The target is PurS, a subunit of bacterial phosphoribosylformylglycinamidine synthase, and the starting design is an antibody Fv that meets it mainly through the heavy chain. All structures here are computed, and each reported effect rests on a prediction of the interface rather than a measurement.

Target sequence: MYKATVNVTLRKSILDPQGKAAHHALTNLGLSDIESVRIGKLIELNIDADSKDAAFDIAETACTKLLANEVMEDFEITVHEN

Starting design: VH: QVQLVQSGAEVKKPGSSVKVSCKASGGDFSNFAISWVRQAPGQGLEWMGWILPIFGQTNYAQKFQGRVIITADESSNTAYMELNSLKSEDTAVYYCAKYQPVHDKGVKHRAVLALDIWGQGTMVTVSS VL: DIVLTQTPLSLPVSLGDQASISCRSSQSLVDDYGNNVLHWYLQKPGQSPKLLIYKASNRASGVPDRFSGSGSGTDFTLKISRVEAEDLGVYFCSQTLEFLRVTFGAGTKLELK

Residues are numbered sequentially along each chain, not by an antibody convention. In CDR-H2, heavy-chain Leu52, Ile54 and Phe55 cover a hydrophobic patch formed by target Ile14, Pro17 and Met72, while heavy-chain Gln57 hydrogen-bonds to the backbone of target Ser13 and Leu15. CDR-H3 runs along the target loop containing Glu70 and Val71 and onto the following strand. There heavy-chain His109 pairs backbones with target Phe75, and heavy-chain Arg110 forms a salt bridge with target Asp74. Light-chain Phe99 lies against target Arg11, Ser13 and Ile14.

Each round is compared with the best design so far, called the reference. The starting design is the first reference.

## Round 1

Heavy-chain N31Y, L52F and L113Y with light-chain F99R give what is predicted to be a far worse binder. In the reference, heavy-chain Leu52 touches target Ile14 and Met72, and heavy-chain Leu113 touches target Val71. The variant cannot be placed reliably. Larger rings may crowd these sites, and arginine may be a poor neighbour for target Arg11.

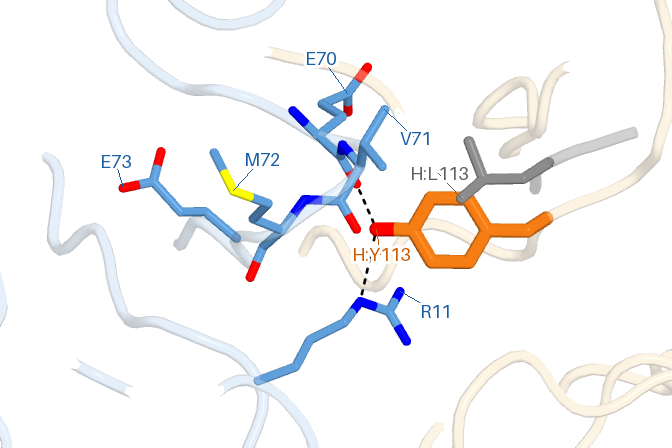
Heavy-chain L113Y near target Arg11, Glu70, Val71 and Met72, with the old side chain gray, the new one orange and target residues blue. In every panel, a dashed line is a polar contact in that particular model; the discussion ignores those that don't recur across predictions.

## Round 2

The variant with heavy-chain F55Y, G106K and L113K and light-chain F99E is predicted to have much lower affinity. No dependable binding arrangement emerges. Heavy-chain Leu113 and light-chain Phe99 offered nonpolar surfaces to target Val71 and Ile14, respectively, and burying charges in their place is plausibly costly.

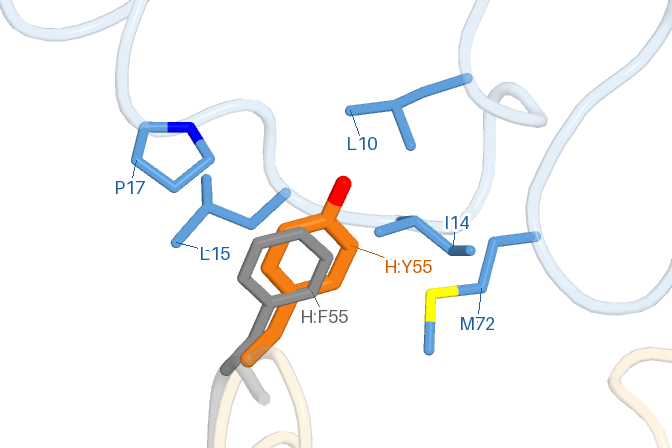
Heavy-chain F55Y near target Ile14, Pro17 and Met72, with the variant laid onto the earlier design's pose.

## Round 3

With heavy-chain D28N, F32D and V107P and light-chain F99Y, predicted binding goes up. Heavy-chain Val107 touched target Phe75 and bonded through its backbone to target Glu60. Proline instead makes a backbone hydrogen bond with target Ile77, extending the pairing along the strand.

Light-chain Tyr99 keeps the ring's contacts and adds a hydrogen bond to the target Val71 backbone. Heavy-chain Asn28 stays clear of the target and Asp32 only grazes it, while heavy-chain Asn31 gains a backbone bond to target Asn69. No single change can be credited, and all four enter the new reference.

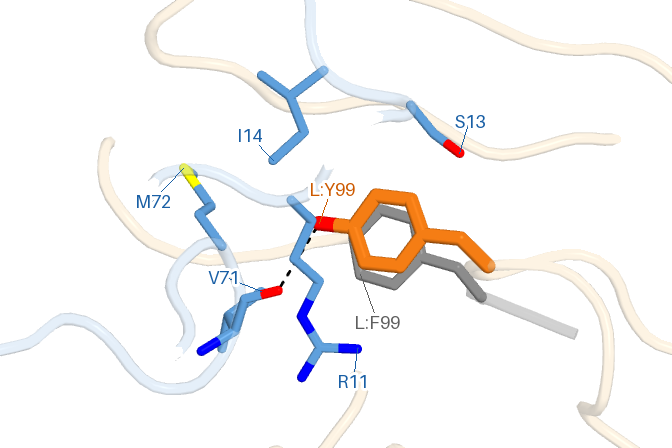
Light-chain F99Y beside target Arg11, Ser13, Ile14 and Val71.

## Round 4

Heavy-chain S30R and V102F come with light-chain N35R and Y99F, and judged against the reference, the variant's predicted hold is firmer. Light-chain Phe99 gives up the bond to target Val71 but keeps its packing. Heavy-chain His109 shifts its hydrogen bond from target Glu70 to Glu60. The other three new side chains make no lasting target contact, so the contacts do not clearly explain the gain. This variant becomes the reference.

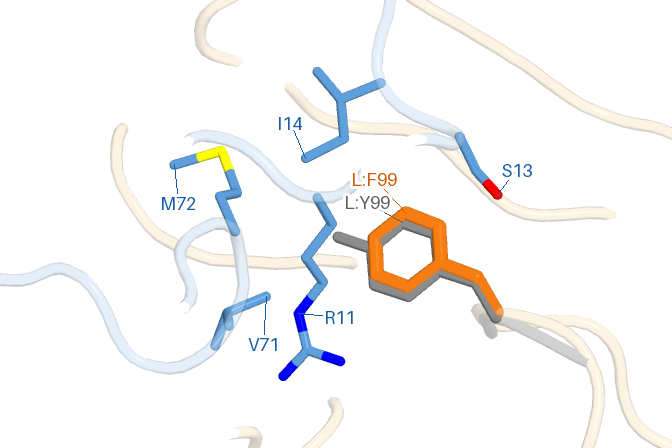
Light-chain Y99F beside target Arg11, Ser13, Ile14 and Val71.

## Round 5

Under heavy-chain L52N, P101K, A111F and L113T, predicted binding is severely impaired. In the reference, heavy-chain Pro101, Ala111 and Leu113 fit around target Glu70 and Val71. The variant has no trustworthy placement, perhaps because lysine and phenylalanine need more room while asparagine and threonine supply less hydrophobic surface.

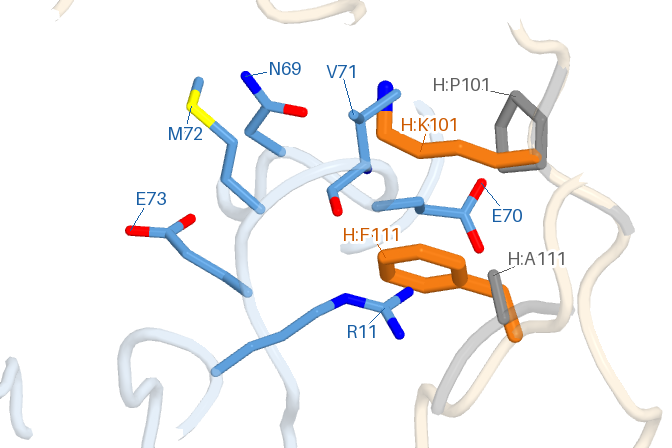
Heavy-chain A111F and P101K near target Arg11, Glu70 and Val71, with the variant laid onto the earlier design's pose.

## Round 6

Heavy-chain F55G, Q57M, P107Y and A111S make a much poorer binder in the prediction. Heavy-chain Tyr107 keeps the backbone bond to target Ile77, trading contact with Phe56 for Glu76, and heavy-chain Ser111 adds a hydrogen bond to target Glu70. However, heavy-chain Gly55 and Met57 lose touch with the target, and neighbouring Leu52 and Ile54 also shed contacts. Release of CDR-H2 probably outweighs the new bond.

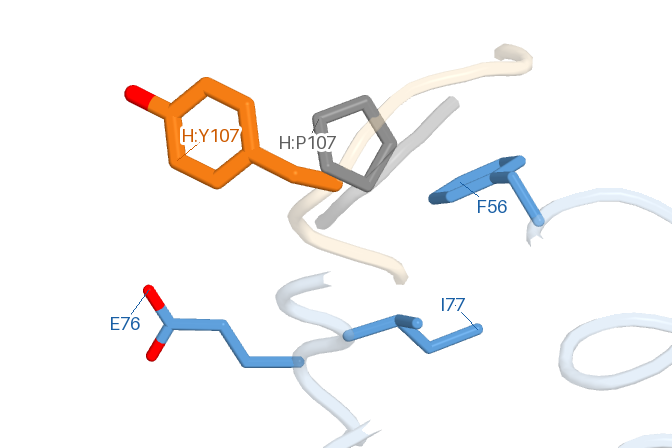
Heavy-chain P107Y beside target Phe56, Glu76 and Ile77.

## Round 7

The combination of heavy-chain A33G, L52P, P107K and R110L is predicted to lower affinity sharply. The model finds no convincing complex. Leucine cannot reproduce the salt bridge from heavy-chain Arg110 to target Asp74, and proline at heavy-chain position 52 may distort the loop covering target Ile14 and Met72.

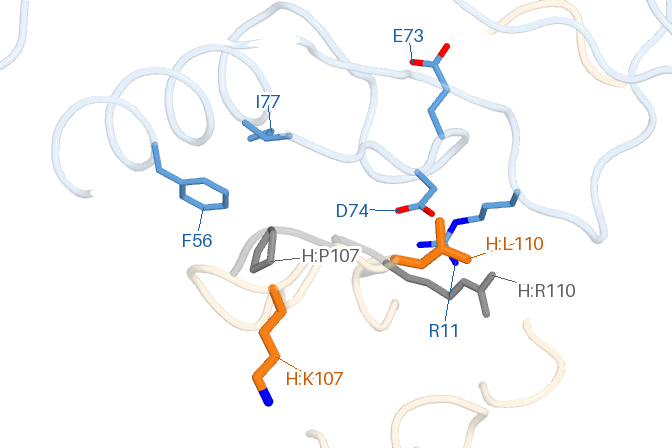
Heavy-chain R110L and P107K with target Arg11, Phe56, Asp74 and Ile77.

## Round 8

With heavy-chain N31Y, Q57N, P101R and R110K, predicted binding goes down steeply. Heavy-chain Asn57, shorter than glutamine, no longer reaches the backbone of target Ser13 and Leu15, and nearby CDR-H2 contacts fall away. Heavy-chain Tyr31 loses the bond to target Asn69, and heavy-chain Arg101 loses contact with target Val71. Heavy-chain Lys110 touches target Asp74 without a salt bridge. Even chemically similar replacements can miss a polar partner.

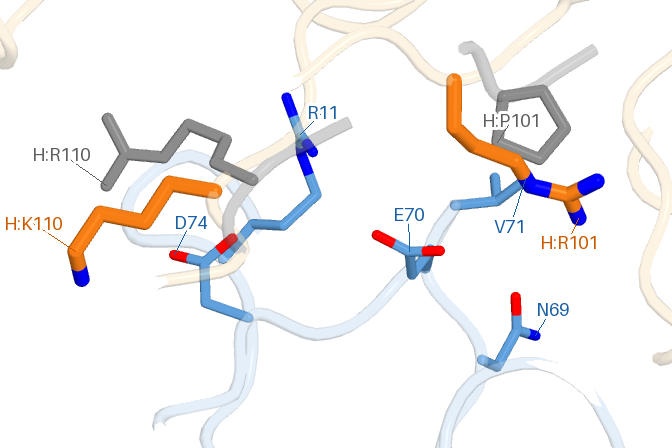
Heavy-chain P101R and R110K near target Arg11, Glu70, Val71 and Asp74.

## Round 9

For heavy-chain F55L, G106Y and R110E with light-chain F99Y, the modelled hold is far looser than the reference's. Heavy-chain Glu110 forms a salt bridge with target Arg11 but now sits near the like charge of target Asp74, exchanging one repulsion for another. Heavy-chain Leu55 touches target Met72 in place of Ile14, and heavy-chain Tyr106 loses glycine's backbone bond to target Glu60. Light-chain Tyr99 regains its bond to target Val71, which does not rescue the combination.

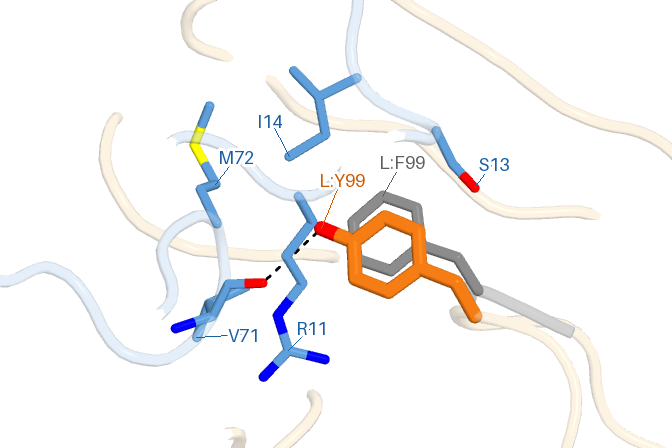
Light-chain F99Y beside target Arg11, Ser13, Ile14 and Val71.

## Round 10

Under heavy-chain A33Y, P101Y and L113Y with light-chain F99W, expected binding is greatly impaired. The variant's position on the target is unresolved. All three heavy-chain sites lay against or close to target Val71, so tyrosines there, along with a larger light-chain ring, probably overfill the space.

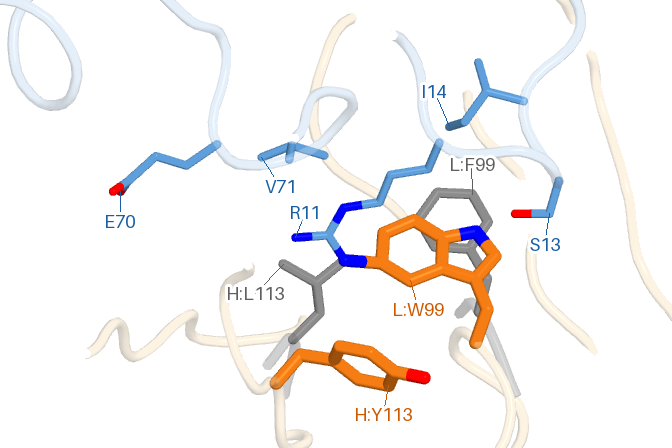
Light-chain F99W and heavy-chain L113Y with target Arg11, Ile14, Glu70 and Val71.

## Round 11

Heavy-chain D32F, F102V and P107V with light-chain R35N, all returns to starting residues, yield a far worse predicted binder. Heavy-chain Val107 bonds to target Glu60 again, giving up proline's contacts with target Phe56 and Ile77. Heavy-chain His103 also loses its packing against target Thr64 and Glu70. The other three positions make no regular target contact before or after. The four reference residues matter as a group, possibly by setting loop shape.

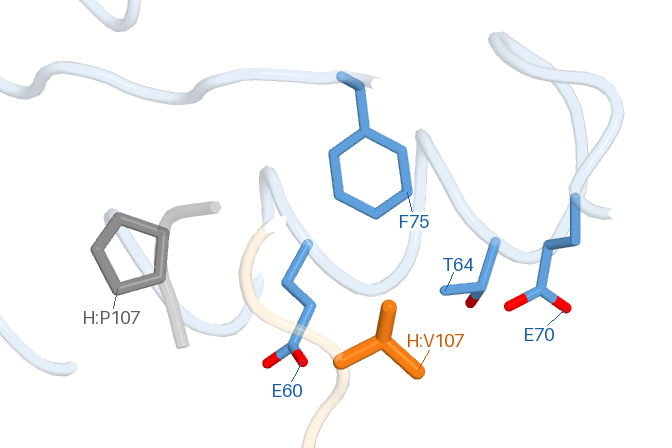
Heavy-chain P107V near target Glu60, Thr64, Glu70 and Phe75, with the old binder laid onto the new pose.

## Round 12

The variant carrying heavy-chain F55M, G106A, R110K and A111G is expected to have greatly reduced affinity. Heavy-chain Met55 touches target Met72 instead of Ile14 and Pro17, and heavy-chain Leu52 loses its hydrophobic contacts. In CDR-H3, Ala106 drops the bond to target Glu60, Lys110 the salt bridge to target Asp74, and Gly111 the contact with target Glu70. A new salt bridge from heavy-chain Lys105 to target Asp57 apparently cannot compensate.

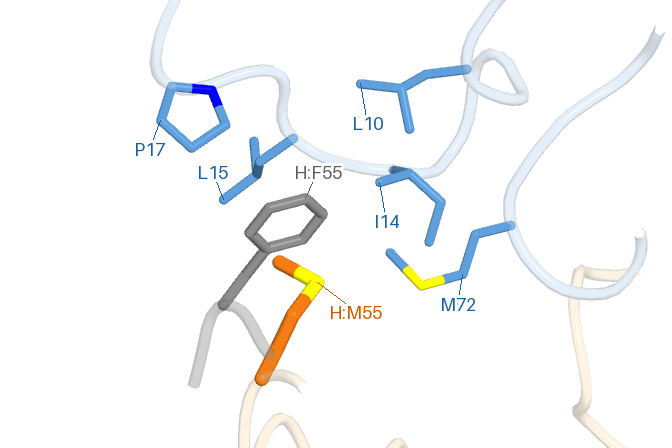
Heavy-chain F55M near target Ile14, Pro17 and Met72.

## Round 13

With heavy-chain F55L, P107L, R110H and L113I, predicted binding goes down. Heavy-chain Leu107 and Ile113 keep their predecessors' contacts, and heavy-chain His110 replaces the salt bridge with hydrogen bonds to target Arg11 and Asp74. This continuity may explain why the loss is milder than in the preceding round. Heavy-chain Leu55 again misses target Ile14, however, and heavy-chain Gly106 loses its bond to target Glu60.

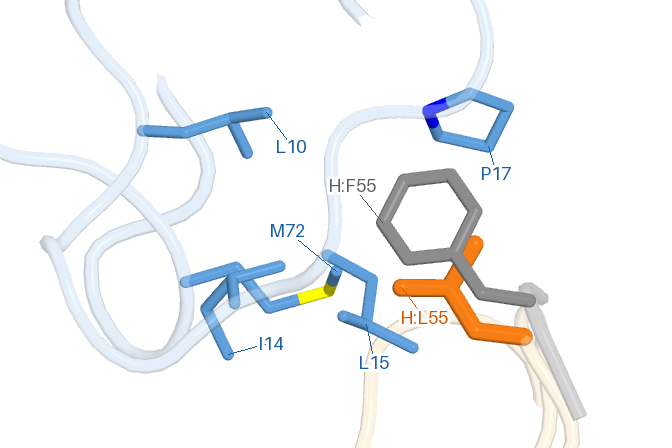
Heavy-chain F55L near target Ile14, Pro17 and Met72.

## Round 14

Heavy-chain F55W, Q57R and L113R with light-chain F99Y leave the predicted hold much looser than the reference's. No credible docking results. Arginine at heavy-chain position 113 would put a positive charge where leucine touched target Arg11 and Val71, and the larger CDR-H2 residues may fit poorly around target Ile14. Light-chain Tyr99 was accommodated earlier, making it a less likely cause.

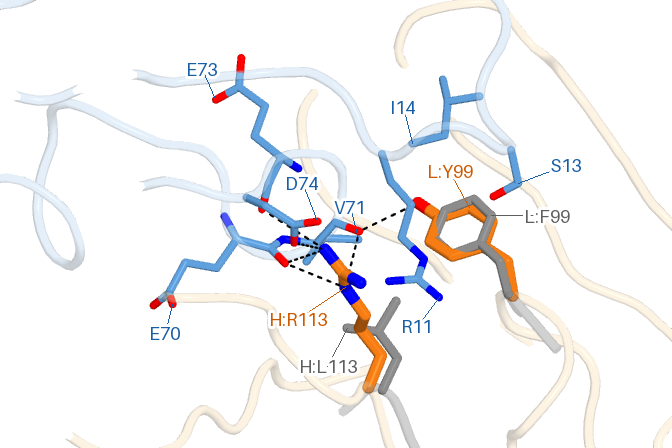
Light-chain F99Y and heavy-chain L113R with target Arg11, Ile14, Val71 and Asp74.

## Round 15

Under heavy-chain L52E, F55Y, R110K and A111V, computed binding is strongly impaired. Heavy-chain Glu52 and Tyr55 both lose target Ile14, although the tyrosine reaches target Leu10. Heavy-chain Val111 loses alanine's backbone bond to target Arg11 and only brushes Glu70. Heavy-chain Lys110 keeps the salt bridge to target Asp74 this time, so that bridge alone is not enough.

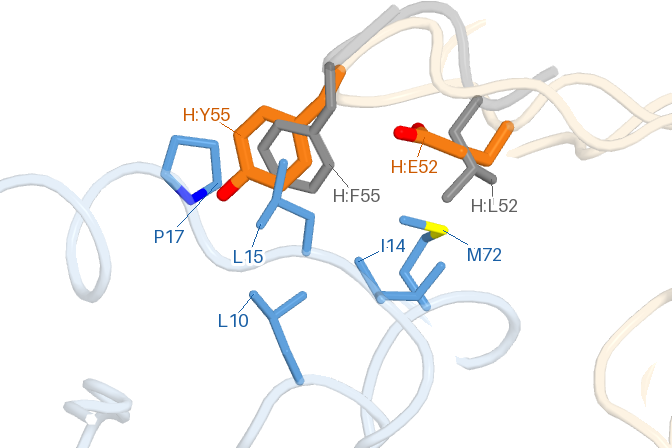
Heavy-chain F55Y and L52E near target Leu10, Ile14, Pro17 and Met72.

## Round 16

Heavy-chain N31T, G106F, P107W and A111R produce a far weaker binder by prediction. The complex is too uncertain to assign contacts. In the reference, compact heavy-chain Gly106, Pro107 and Ala111 make backbone bonds to target Glu60, Ile77 and Arg11, respectively. So much added bulk may prevent that close approach.

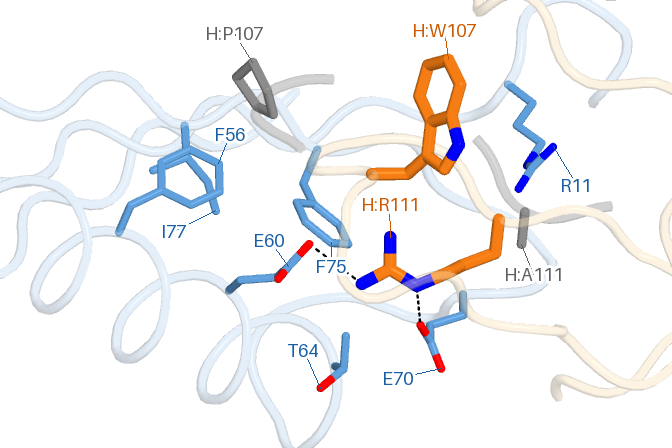
Heavy-chain A111R and P107W with target Arg11, Phe56, Glu60 and Ile77.

## The resulting design

The best design is the one from round 4, predicted to bind far better than the start, with moderate confidence in its interface. It carries heavy-chain D28N, S30R, F32D, V102F and V107P and light-chain N35R.

Final design: VH: QVQLVQSGAEVKKPGSSVKVSCKASGGNFRNDAISWVRQAPGQGLEWMGWILPIFGQTNYAQKFQGRVIITADESSNTAYMELNSLKSEDTAVYYCAKYQPFHDKGPKHRAVLALDIWGQGTMVTVSS VL: DIVLTQTPLSLPVSLGDQASISCRSSQSLVDDYGRNVLHWYLQKPGQSPKLLIYKASNRASGVPDRFSGSGSGTDFTLKISRVEAEDLGVYFCSQTLEFLRVTFGAGTKLELK

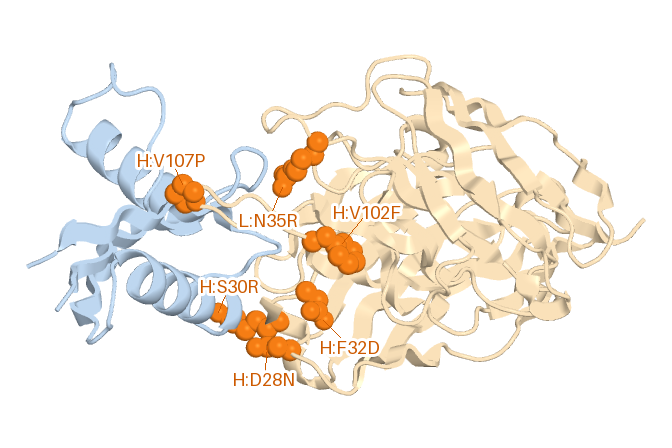
The whole final complex, with the target pale blue, the binder pale orange and side chains that differ from the start as orange spheres.

## What the target wants

Because the changes came in groups, preferences at single positions remain inferences. The predictions favor hydrophobic cover over target Ile14, Pro17 and Met72, supplied by heavy-chain Leu52, Ile54 and Phe55. Heavy-chain Gln57 has the length and polar tip to reach the adjoining target backbone. Light-chain position 99 suits phenylalanine, or tyrosine, against target Arg11, Ser13 and Ile14.

They also favor a CDR-H3 that follows the target strand, with heavy-chain Pro107 and His109 pairing with the backbone of target Ile77 and Phe75. Heavy-chain Gly106 and Ala111 keep the approach compact, His103 and Arg110 provide polar partners for target Glu70 and Asp74, and Pro101 and Leu113 give target Val71 a modest nonpolar surface. Supporting residues with little direct contact, including heavy-chain Asp32 and Phe102 and light-chain Arg35, are best retained together with the proline at heavy-chain position 107.

The predictions disfavor charge at the hydrophobic sites, large side chains around target Glu70 and Val71, and trading the cover over target Ile14 for an isolated hydrogen bond or salt bridge elsewhere.